# Mutations in a minibinder against a jacalin-type lectin domain protein

The target is a jacalin-type lectin domain-containing protein from Sclerotiniaceae.

Target sequence: MAPTAWWYTPVGGMGGEPFQHLRVHDPVSKIEVWAIHESNFPFRGIRLTHVSGAQSPLIGKDDGDLSSFTIAYGERVTNITQYRKDSVPAGFRIVTDKGRSFTGGDATSSSYGEGVHGGFIVAVIGRFGWEFDRFSFGMLDDLQSCLVDMNYVMMPRGGVSDVSVVRVTKDNKEGARDASVNIGEAVSISSSVTTSKTWGESLGISVSVSGKVFGIGADASTDYTYSEERSESSSYSVTKTTDISASMQVPPGKKYLITALYYKGTFDVEFRPKYTFVTKTGFRANFPEDAAQPVSGVASGNMIITTNDITNMSPSQISQLISPSTKIGDQSTSEAGFGNELTRELPDSSWRALNSVEEVGVPADDQ

Starting binder sequence: MKSLIIELVKDNFEFKEYKKVIDEIDKFVDKETEKLSKKYKIIQVGVKIDPDPKEKKLYVKIKITYEE

The predicted pose of the binder on its target:
Amino acid sequence: MAPTAWWYTPVGGMGGEPFQHLRVHDPVSKIEVWAIHESNFPFRGIRLTHVSGAQSPLIGKDDGDLSSFTIAYGERVTNITQYRKDSVPAGFRIVTDKGRSFTGGDATSSSYGEGVHGGFIVAVIGRFGWEFDRFSFGMLDDLQSCLVDMNYVMMPRGGVSDVSVVRVTKDNKEGARDASVNIGEAVSISSSVTTSKTWGESLGISVSVSGKVFGIGADASTDYTYSEERSESSSYSVTKTTDISASMQVPPGKKYLITALYYKGTFDVEFRPKYTFVTKTGFRANFPEDAAQPVSGVASGNMIITTNDITNMSPSQISQLISPSTKIGDQSTSEAGFGNELTRELPDSSWRALNSVEEVGVPADDQ
Amino acid sequence: MKSLIIELVKDNFEFKEYKKVIDEIDKFVDKETEKLSKKYKIIQVGVKIDPDPKEKKLYVKIKITYEE
Repeated sequence: MAPTAWWYTPVGGMGGEPFQHLRVHDPVSKIEVWAIHESNFPFRGIRLTHVSGAQSPLIGKDDGDLSSFTIAYGERVTNITQYRKDSVPAGFRIVTDKGRSFTGGDATSSSYGEGVHGGFIVAVIGRFGWEFDRFSFGMLDDLQSCLVDMNYVMMPRGGVSDVSVVRVTKDNKEGARDASVNIGEAVSISSSVTTSKTWGESLGISVSVSGKVFGIGADASTDYTYSEERSESSSYSVTKTTDISASMQVPPGKKYLITALYYKGTFDVEFRPKYTFVTKTGFRANFPEDAAQPVSGVASGNMIITTNDITNMSPSQISQLISPSTKIGDQSTSEAGFGNELTRELPDSSWRALNSVEEVGVPADDQ
Repeated sequence: MKSLIIELVKDNFEFKEYKKVIDEIDKFVDKETEKLSKKYKIIQVGVKIDPDPKEKKLYVKIKITYEE
């Protein structure tokens, strides 16, 4: 079981049975509310859909009028007001950083603010008997940073745009043992990535972006990391240089012509960014992959080596062997998957107080 | 505007007792909020839950915001 860092606002009575629905790694993307407006108990039921597509059970009753609100992936909650009627939950209002709002149940003159902290709804918690006795959204803790992983879901494939040809003649006619030949070329590989989200700007936190720059075939890659306080960029470019080499042997008594073809091509593949939000206390919320986004760049293709035994060939026969031909091909694959966690209870005989302080004039930590 | 910050720990915490522990926290918070509400207007109440299963502890931070 993993640590969980989230906040709730305990408002209401201790009647009914407790409920909790928590997905700390999977923020809410849709809220469905059942209401009987202007009744004694207007807030009837709620059901959540998360970014991953996972859905909560119905909490409460499905009677009355159904309404719903979608929170886009990238949209942050900035205000939550809970409404009460005769000391029980009657409804709530949510406001987002896109200026959108939603009221579930009834807005009443008796209200409480819920702290929004990191701005992601990850839970509902409360108590339900015949009606709601107690209700709160659970919010991910205050944020420190966002880690963006450019998760490639398939290996780059590209068309041929260039061919580099290296030829070496190695004469071992008078040798007593195998003679070694090395063939190598430095290759520059670049890519650029554009994302639809600039979390640093919208959340006022630092952003780190990591990914891979692909080299020769699916097996050649190198990691990169870019970090910027309050990053405003949605586009990243990386260039790496990689040496590609091969070694081979020429038997005694032989002379070989060795030809290496380096294919260069552009690639156009998809990636699904993955976001990890790090809270001010160090908890890491690993949110679901975002929608697929295109990436393009230049990647090396395969190195193809051919050998010809030219021990007994004339110069004109050797010249006839030098004829370019090119072809490139790669494979790509993709995988994804995630699970969730639950929390547990303890006896009360072991409670201890660690600290109790009063603070003055610290208004910004909730909004 | 002022905030009362209370930090608690539950020793020997096991996840099977989690719902009971939440009830204990809520009762404690309701009691402390009631004490303050007799003198002040309560603006907001927040409870942070931070379990540490490796050490079998549950850390709780309570923040009650009020005005005179």

All structures and binding outcomes described here are computed predictions, and none has been measured.

## The target's terminal segments

Here V9H/E24D is predicted to keep binding about steady. In the binder's first strand, V9 pairs with the backbone of target R352 and rests against R352 and L354, whereas H9 only grazes target S350 and W351. In the binder's helix, E24D removes both a hydrogen bond to target W351 and a close approach to the like-charged D348. The binder shifts, and its D11 loses bonds to target S350 and R352. These losses appear tolerable or offset, and the starting sequence remains the working design.

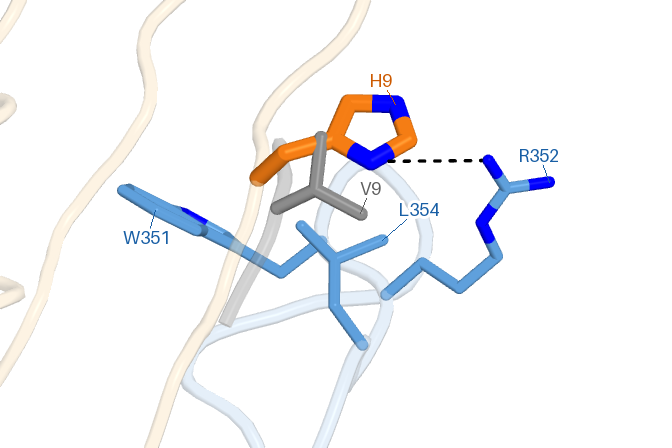
Binder V9H beside target W351, R352 and L354, with the old side chain gray, the new one orange and target residues blue. These views use one predicted model apiece and draw its polar contacts as dashes; the text goes by what most predictions agree on, which may be fewer bonds.

The predicted effect of F13G/P51S on affinity is strongly beneficial. Binder position 13, in a loop, makes no lasting contact before or after. In the second strand, P51 simply leans on target T4, while S51 pairs with the T4 backbone, hydrogen-bonds to the main chain of target A2 and T4, and touches target M1. Serine offers a backbone NH and a hydroxyl that proline lacks, which plausibly extends the strand pairing, although neither mutation is tested alone. Both enter the working design.

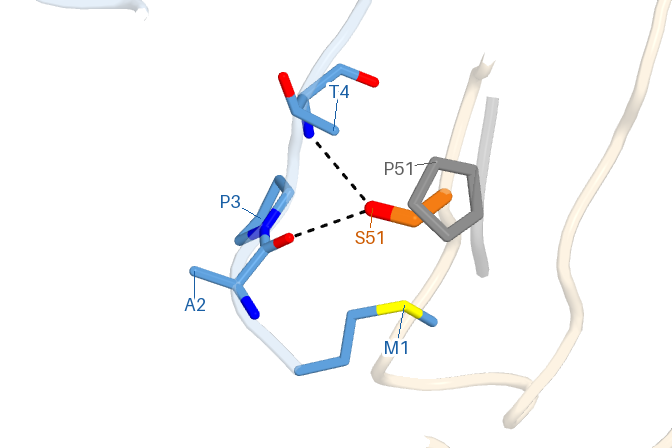
Binder P51S beside target M1, A2, P3 and T4.

Introducing I5V/V9A is expected to lower binding sharply. Both first-strand positions keep their backbone pairing, with target V357 and R352 respectively, and the shorter V5 gives up only its packing against V357. So small a contact change does not explain the drop, and the candidate is set aside.

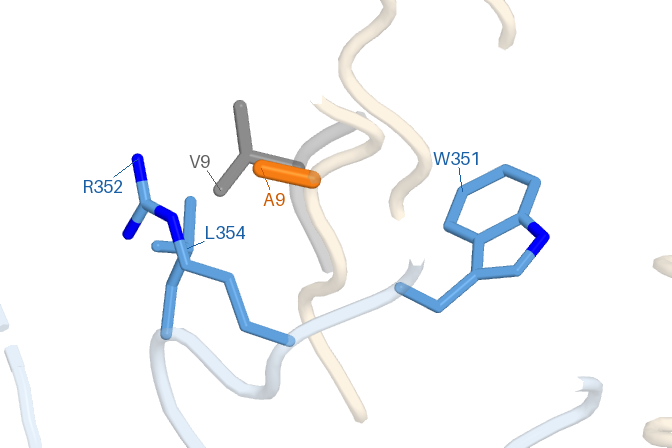
Binder V9A beside target W351, R352 and L354.

## The binder's sheet and helix

Here K63R greatly lowers predicted binding. K63, in the binder's third strand, only brushes target W7, yet with arginine the complex cannot be modelled reliably. Since the charge is conserved, the bulkier end group may be responsible, but the contacts do not show how. Lysine stays.

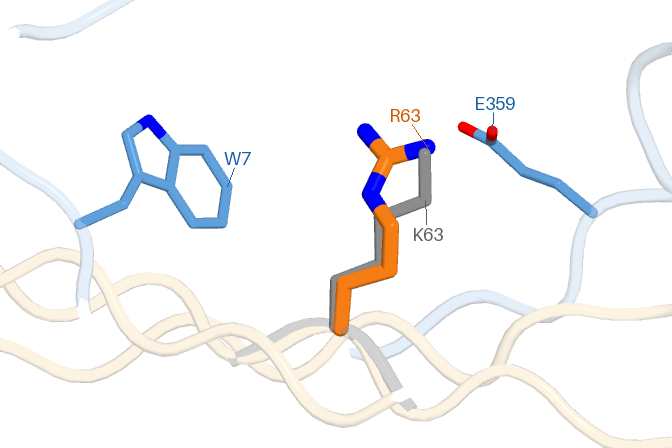
Binder K63R, overlaid on the working design's pose, near target W7 and E359.

For E7N/P53L, the computed effect on affinity is strongly detrimental. First-strand N7 retains the backbone pairing with target L354 and N355 and adds a hydrogen bond to N355. In the loop after the second strand, L53 still touches target M1 but loses proline's contact with target P3. Binder K10 also loses a salt bridge to target D348. Either loss could matter, and neither mutation is kept.

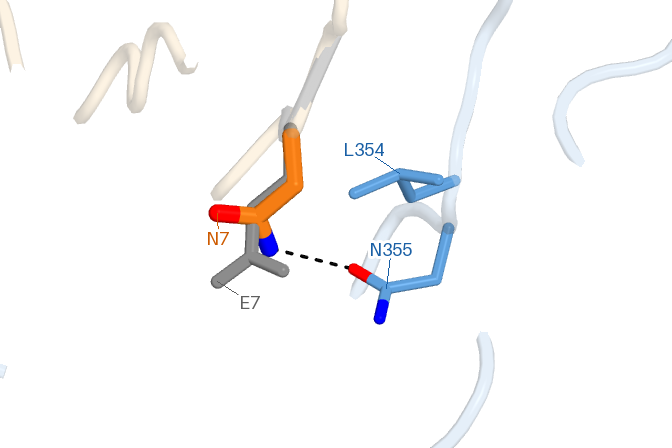
Binder E7N beside target L354 and N355.

Introducing I22D/F28Y is predicted to weaken binding severely. In the working design's helix, I22 sits against target Y8 and I125, and F28 lies along target R344 to P347. The candidate has no dependable placement on the target and is dropped. Pressing a carboxylate into the nonpolar Y8/I125 patch is a likely cost, though this pair does not isolate it.

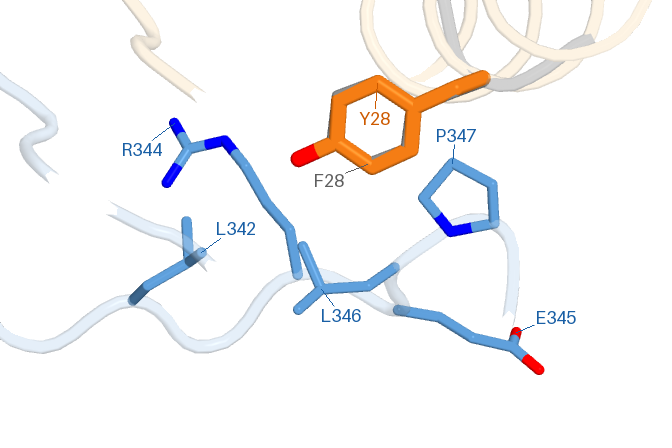
Binder F28Y, overlaid on the working design's pose, near target L342 and R344 to P347.

## The first and second strands

Here E7K/Q44N lowers modelled binding by a wide margin. Despite the charge reversal, binder K7 stays paired with target L354 and N355. Second-strand Q44 skims target G113 to G115, and N44 touches target T9 and G113 just as lightly. The cost may be indirect, since the salt bridge from binder K10 to target D348 disappears again, while binder K2 and F15 leave target E358 and M1, respectively. The working design is unchanged.

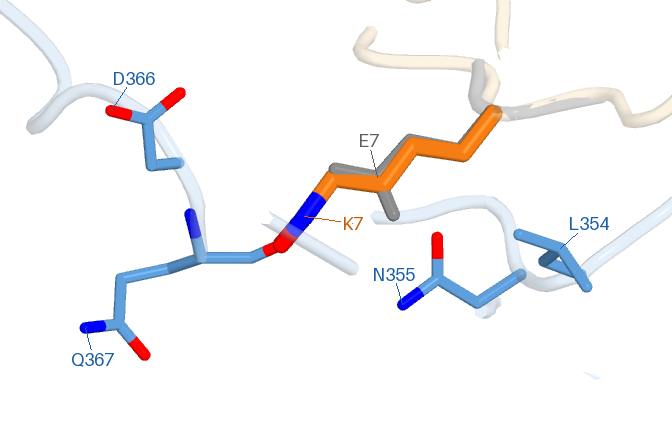
Binder E7K with target L354, N355, D366 and Q367.

The expected effect of V45P on affinity is beneficial. In the binder's second strand, V45 makes a backbone hydrogen bond to target T9 and contacts P10. Proline gives up that bond but lies against target T9, P10 and V11. Neighbouring binder Q44 now hydrogen-bonds to the backbone of target G113 and contacts E114, while binder F28 leaves target R344. The ring's fit against this largely nonpolar loop, together with the better-placed Q44, appears to outweigh the losses. V45P joins the working design.

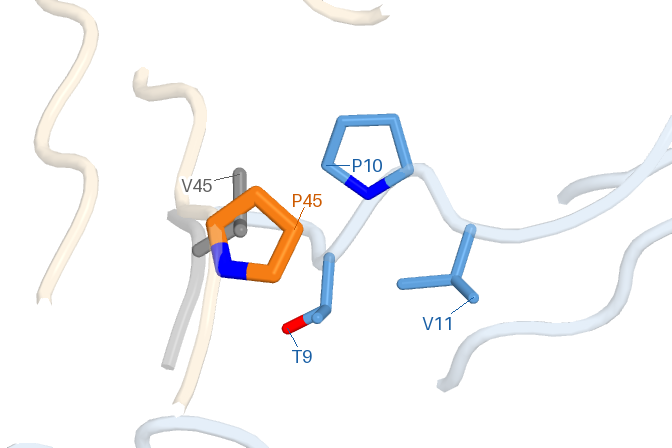
Binder V45P beside target T9, P10 and V11.

Introducing I5T/L36M is expected to reduce binding greatly. In the updated working design, I5 has no persistent target contact, whereas T5 pairs with the backbone of target V357. Helix position 36 stays out of the interface with either side chain. Binder Y18 gains a contact with target L22, but binder Q44 no longer rests against target G113 and E114, which may contribute to the decline. The pair is rejected.

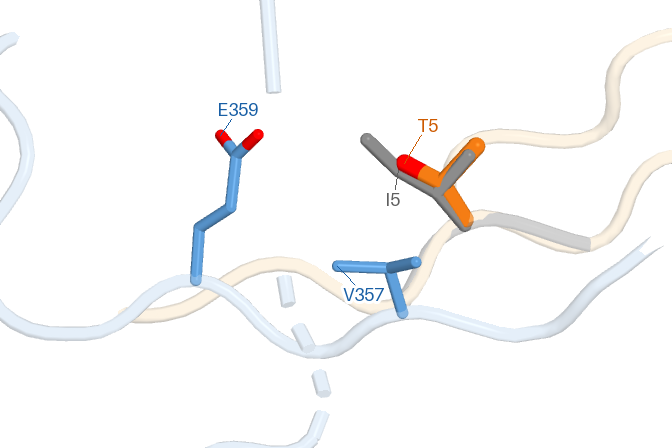
Binder I5T beside target V357 and E359.

## The helix and the segment before it

Here F15A/D26Q sharply lowers predicted binding. Helix residue D26 forms a salt bridge with target R134, hydrogen-bonds to Y8 and nestles against Y8, M14 and R134. Neutral Q26 keeps only the packing against R134. In the binder's loop, A15 loses phenylalanine's contact with target M1. The binder also shifts, and its Q44 releases target G113 and E114. Losing the carboxylate is a plausible cause, although F15A may share the blame. Neither is retained.

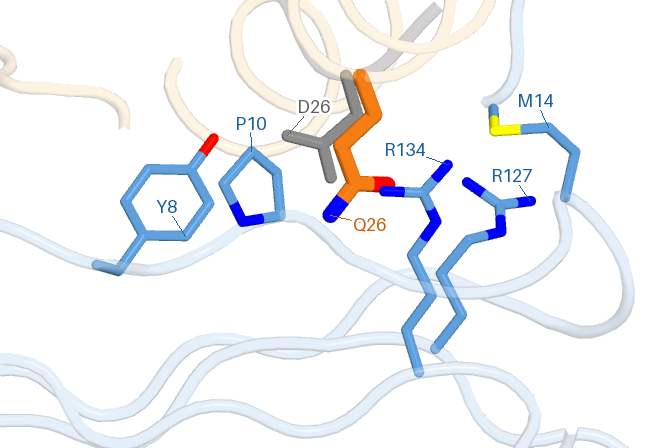
Binder D26Q with target Y8, P10, M14, R127 and R134.

No clear effect on affinity is expected from K2L. Near the start of the binder's first strand, K2 has no stable partner, while L2 meets target V360. This added nonpolar contact seems to count for little, and the working design keeps lysine.

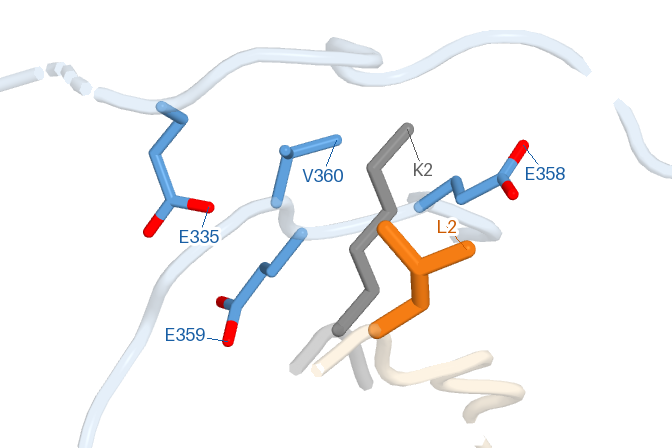
Binder K2L with target E335, E358, E359 and V360.

Introducing D11L/D26M is predicted to cause a large loss of binding. First-strand D11 makes no regular target contact in the working design, whereas methionine at binder position 26 cannot reproduce aspartate's polar bonds to target Y8 and R134. That again suggests a need for the carboxylate, but the mutations are not separated and the candidate's pose is too uncertain to inspect. It is discarded.

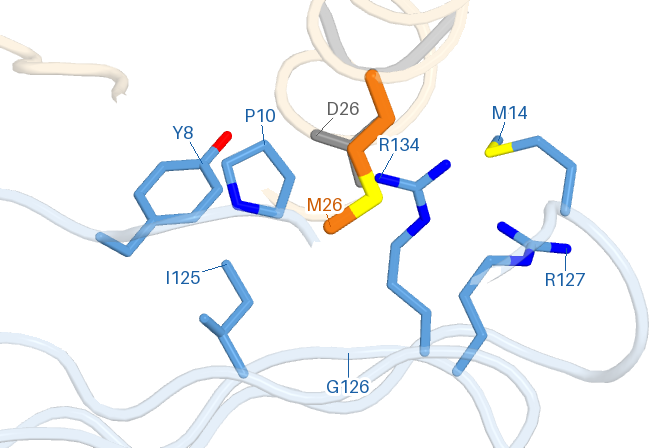
Binder D26M among target residues including Y8, M14, R127 and R134.

Here F15P/F28Y lowers computed binding. Loop residue P15 preserves the contact with target M1. Helix residue F28 no longer engages the target consistently, while Y28 hydrogen-bonds to the backbone of target E345 and lies along E345 to P347. Binder Y18 also reaches target W6. These gains do not explain the decline, which might reflect proline straining the loop. The working design stands.

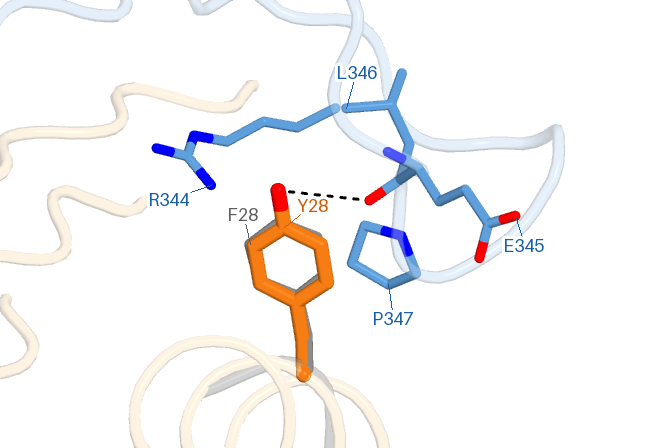
Binder F28Y beside target R344, E345, L346 and P347.

## Around target W7 and Y8

The predicted effect of K63W on affinity is strongly detrimental. Third-strand K63 now lies against target W7, and replacing it with tryptophan leaves no trustworthy pose. Together with K63R, this suggests that the site suits a slender, flexible chain better than a broad, flat group. K63 is retained.

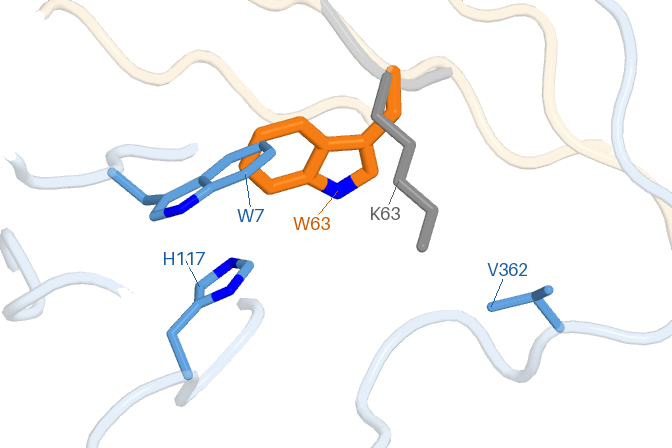
Binder K63W, overlaid on the working design's pose, near target W7, H117 and V362.

Introducing E7Q/D26W is expected to lower binding steeply. First-strand E7 has no sustained target contact in the working design. On the helix, tryptophan puts a large, uncharged ring where D26 bonds to target Y8 and R134, probably disrupting that site. The model settles on no reliable complex, so a contribution from E7Q cannot be excluded. Both mutations are dropped.

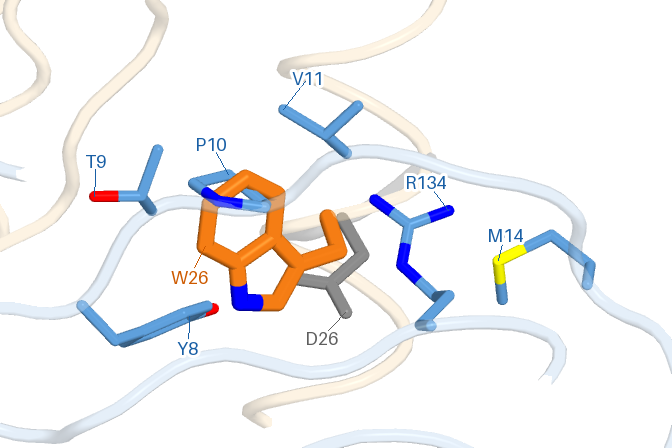
Binder D26W, overlaid on the working design's pose, near target Y8 to V11, M14 and R134.

Here E24M/K48A greatly reduces predicted binding. Helix position 24 holds no lasting contact as either residue. Second-strand K48 lies along target W7 and forms a salt bridge with D141, while A48 touches target T4 and W7 but has no charge to offer. The binder moves, bringing its D50 against target P3 to A5 and breaking the hydrogen bond from its S51 to target A2. The missing salt bridge may underlie this rearrangement, though K48A is not tested alone. The candidate is not adopted.

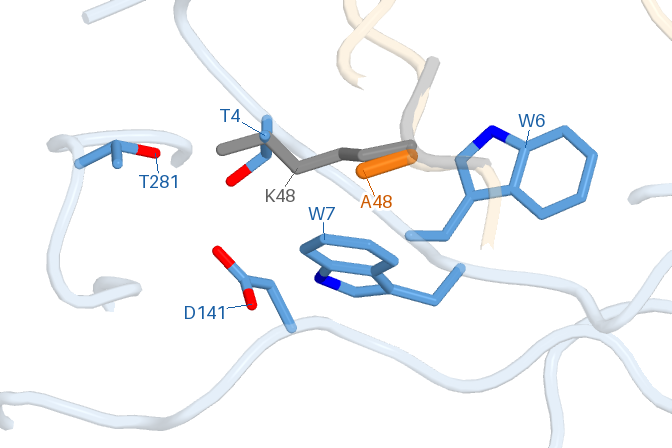
Binder K48A with target T4, W6, W7, D141 and T281.

## The interface as a whole

The best design carries F13G/V45P/P51S. It is predicted to bind far better than the starting sequence, and its interface is modelled with confidence.

Final binder sequence: MKSLIIELVKDNGEFKEYKKVIDEIDKFVDKETEKLSKKYKIIQPGVKIDSDPKEKKLYVKIKITYEE

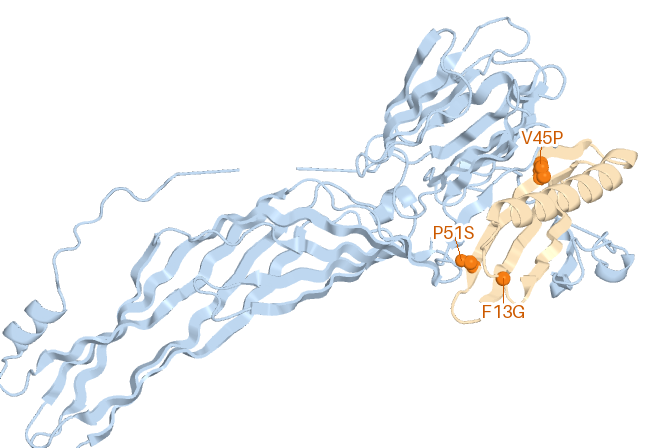
The final complex, with the target pale blue, the binder pale orange and the residues changed by F13G/V45P/P51S as orange spheres.

The predictions favor a binder whose second strand runs along the target's N-terminal segment, with binder V47, I49 and S51 pairing with the backbones of target Y8, W6 and T4. They favor a small hydrogen-bonding serine at binder position 51, introduced together with G13, and proline at 45 against target T9 to V11. Binder Q44 supplies a polar bond to target G113, and positively charged K48 reaches target D141.

On the helix, the models favor acidic side chains facing the target's arginines: D23 toward R127, and D26 and D30 toward R134. Of these only D26 is varied, always alongside another mutation, and every such candidate is predicted to bind far worse. Binder K61 and K63 add packing against target W7.

The predictions argue against bulkier residues at binder position 63 and, less directly, against neutralizing D26 or K48 or placing an acid at 22. Added contacts with the target's C-terminal tail bring no predicted gain in the candidates built on V45P, and that tail is absent from the final interface. Even so, binder I5, E7 and F15 are best preserved, since every pair of mutations that alters one of them lowers predicted binding.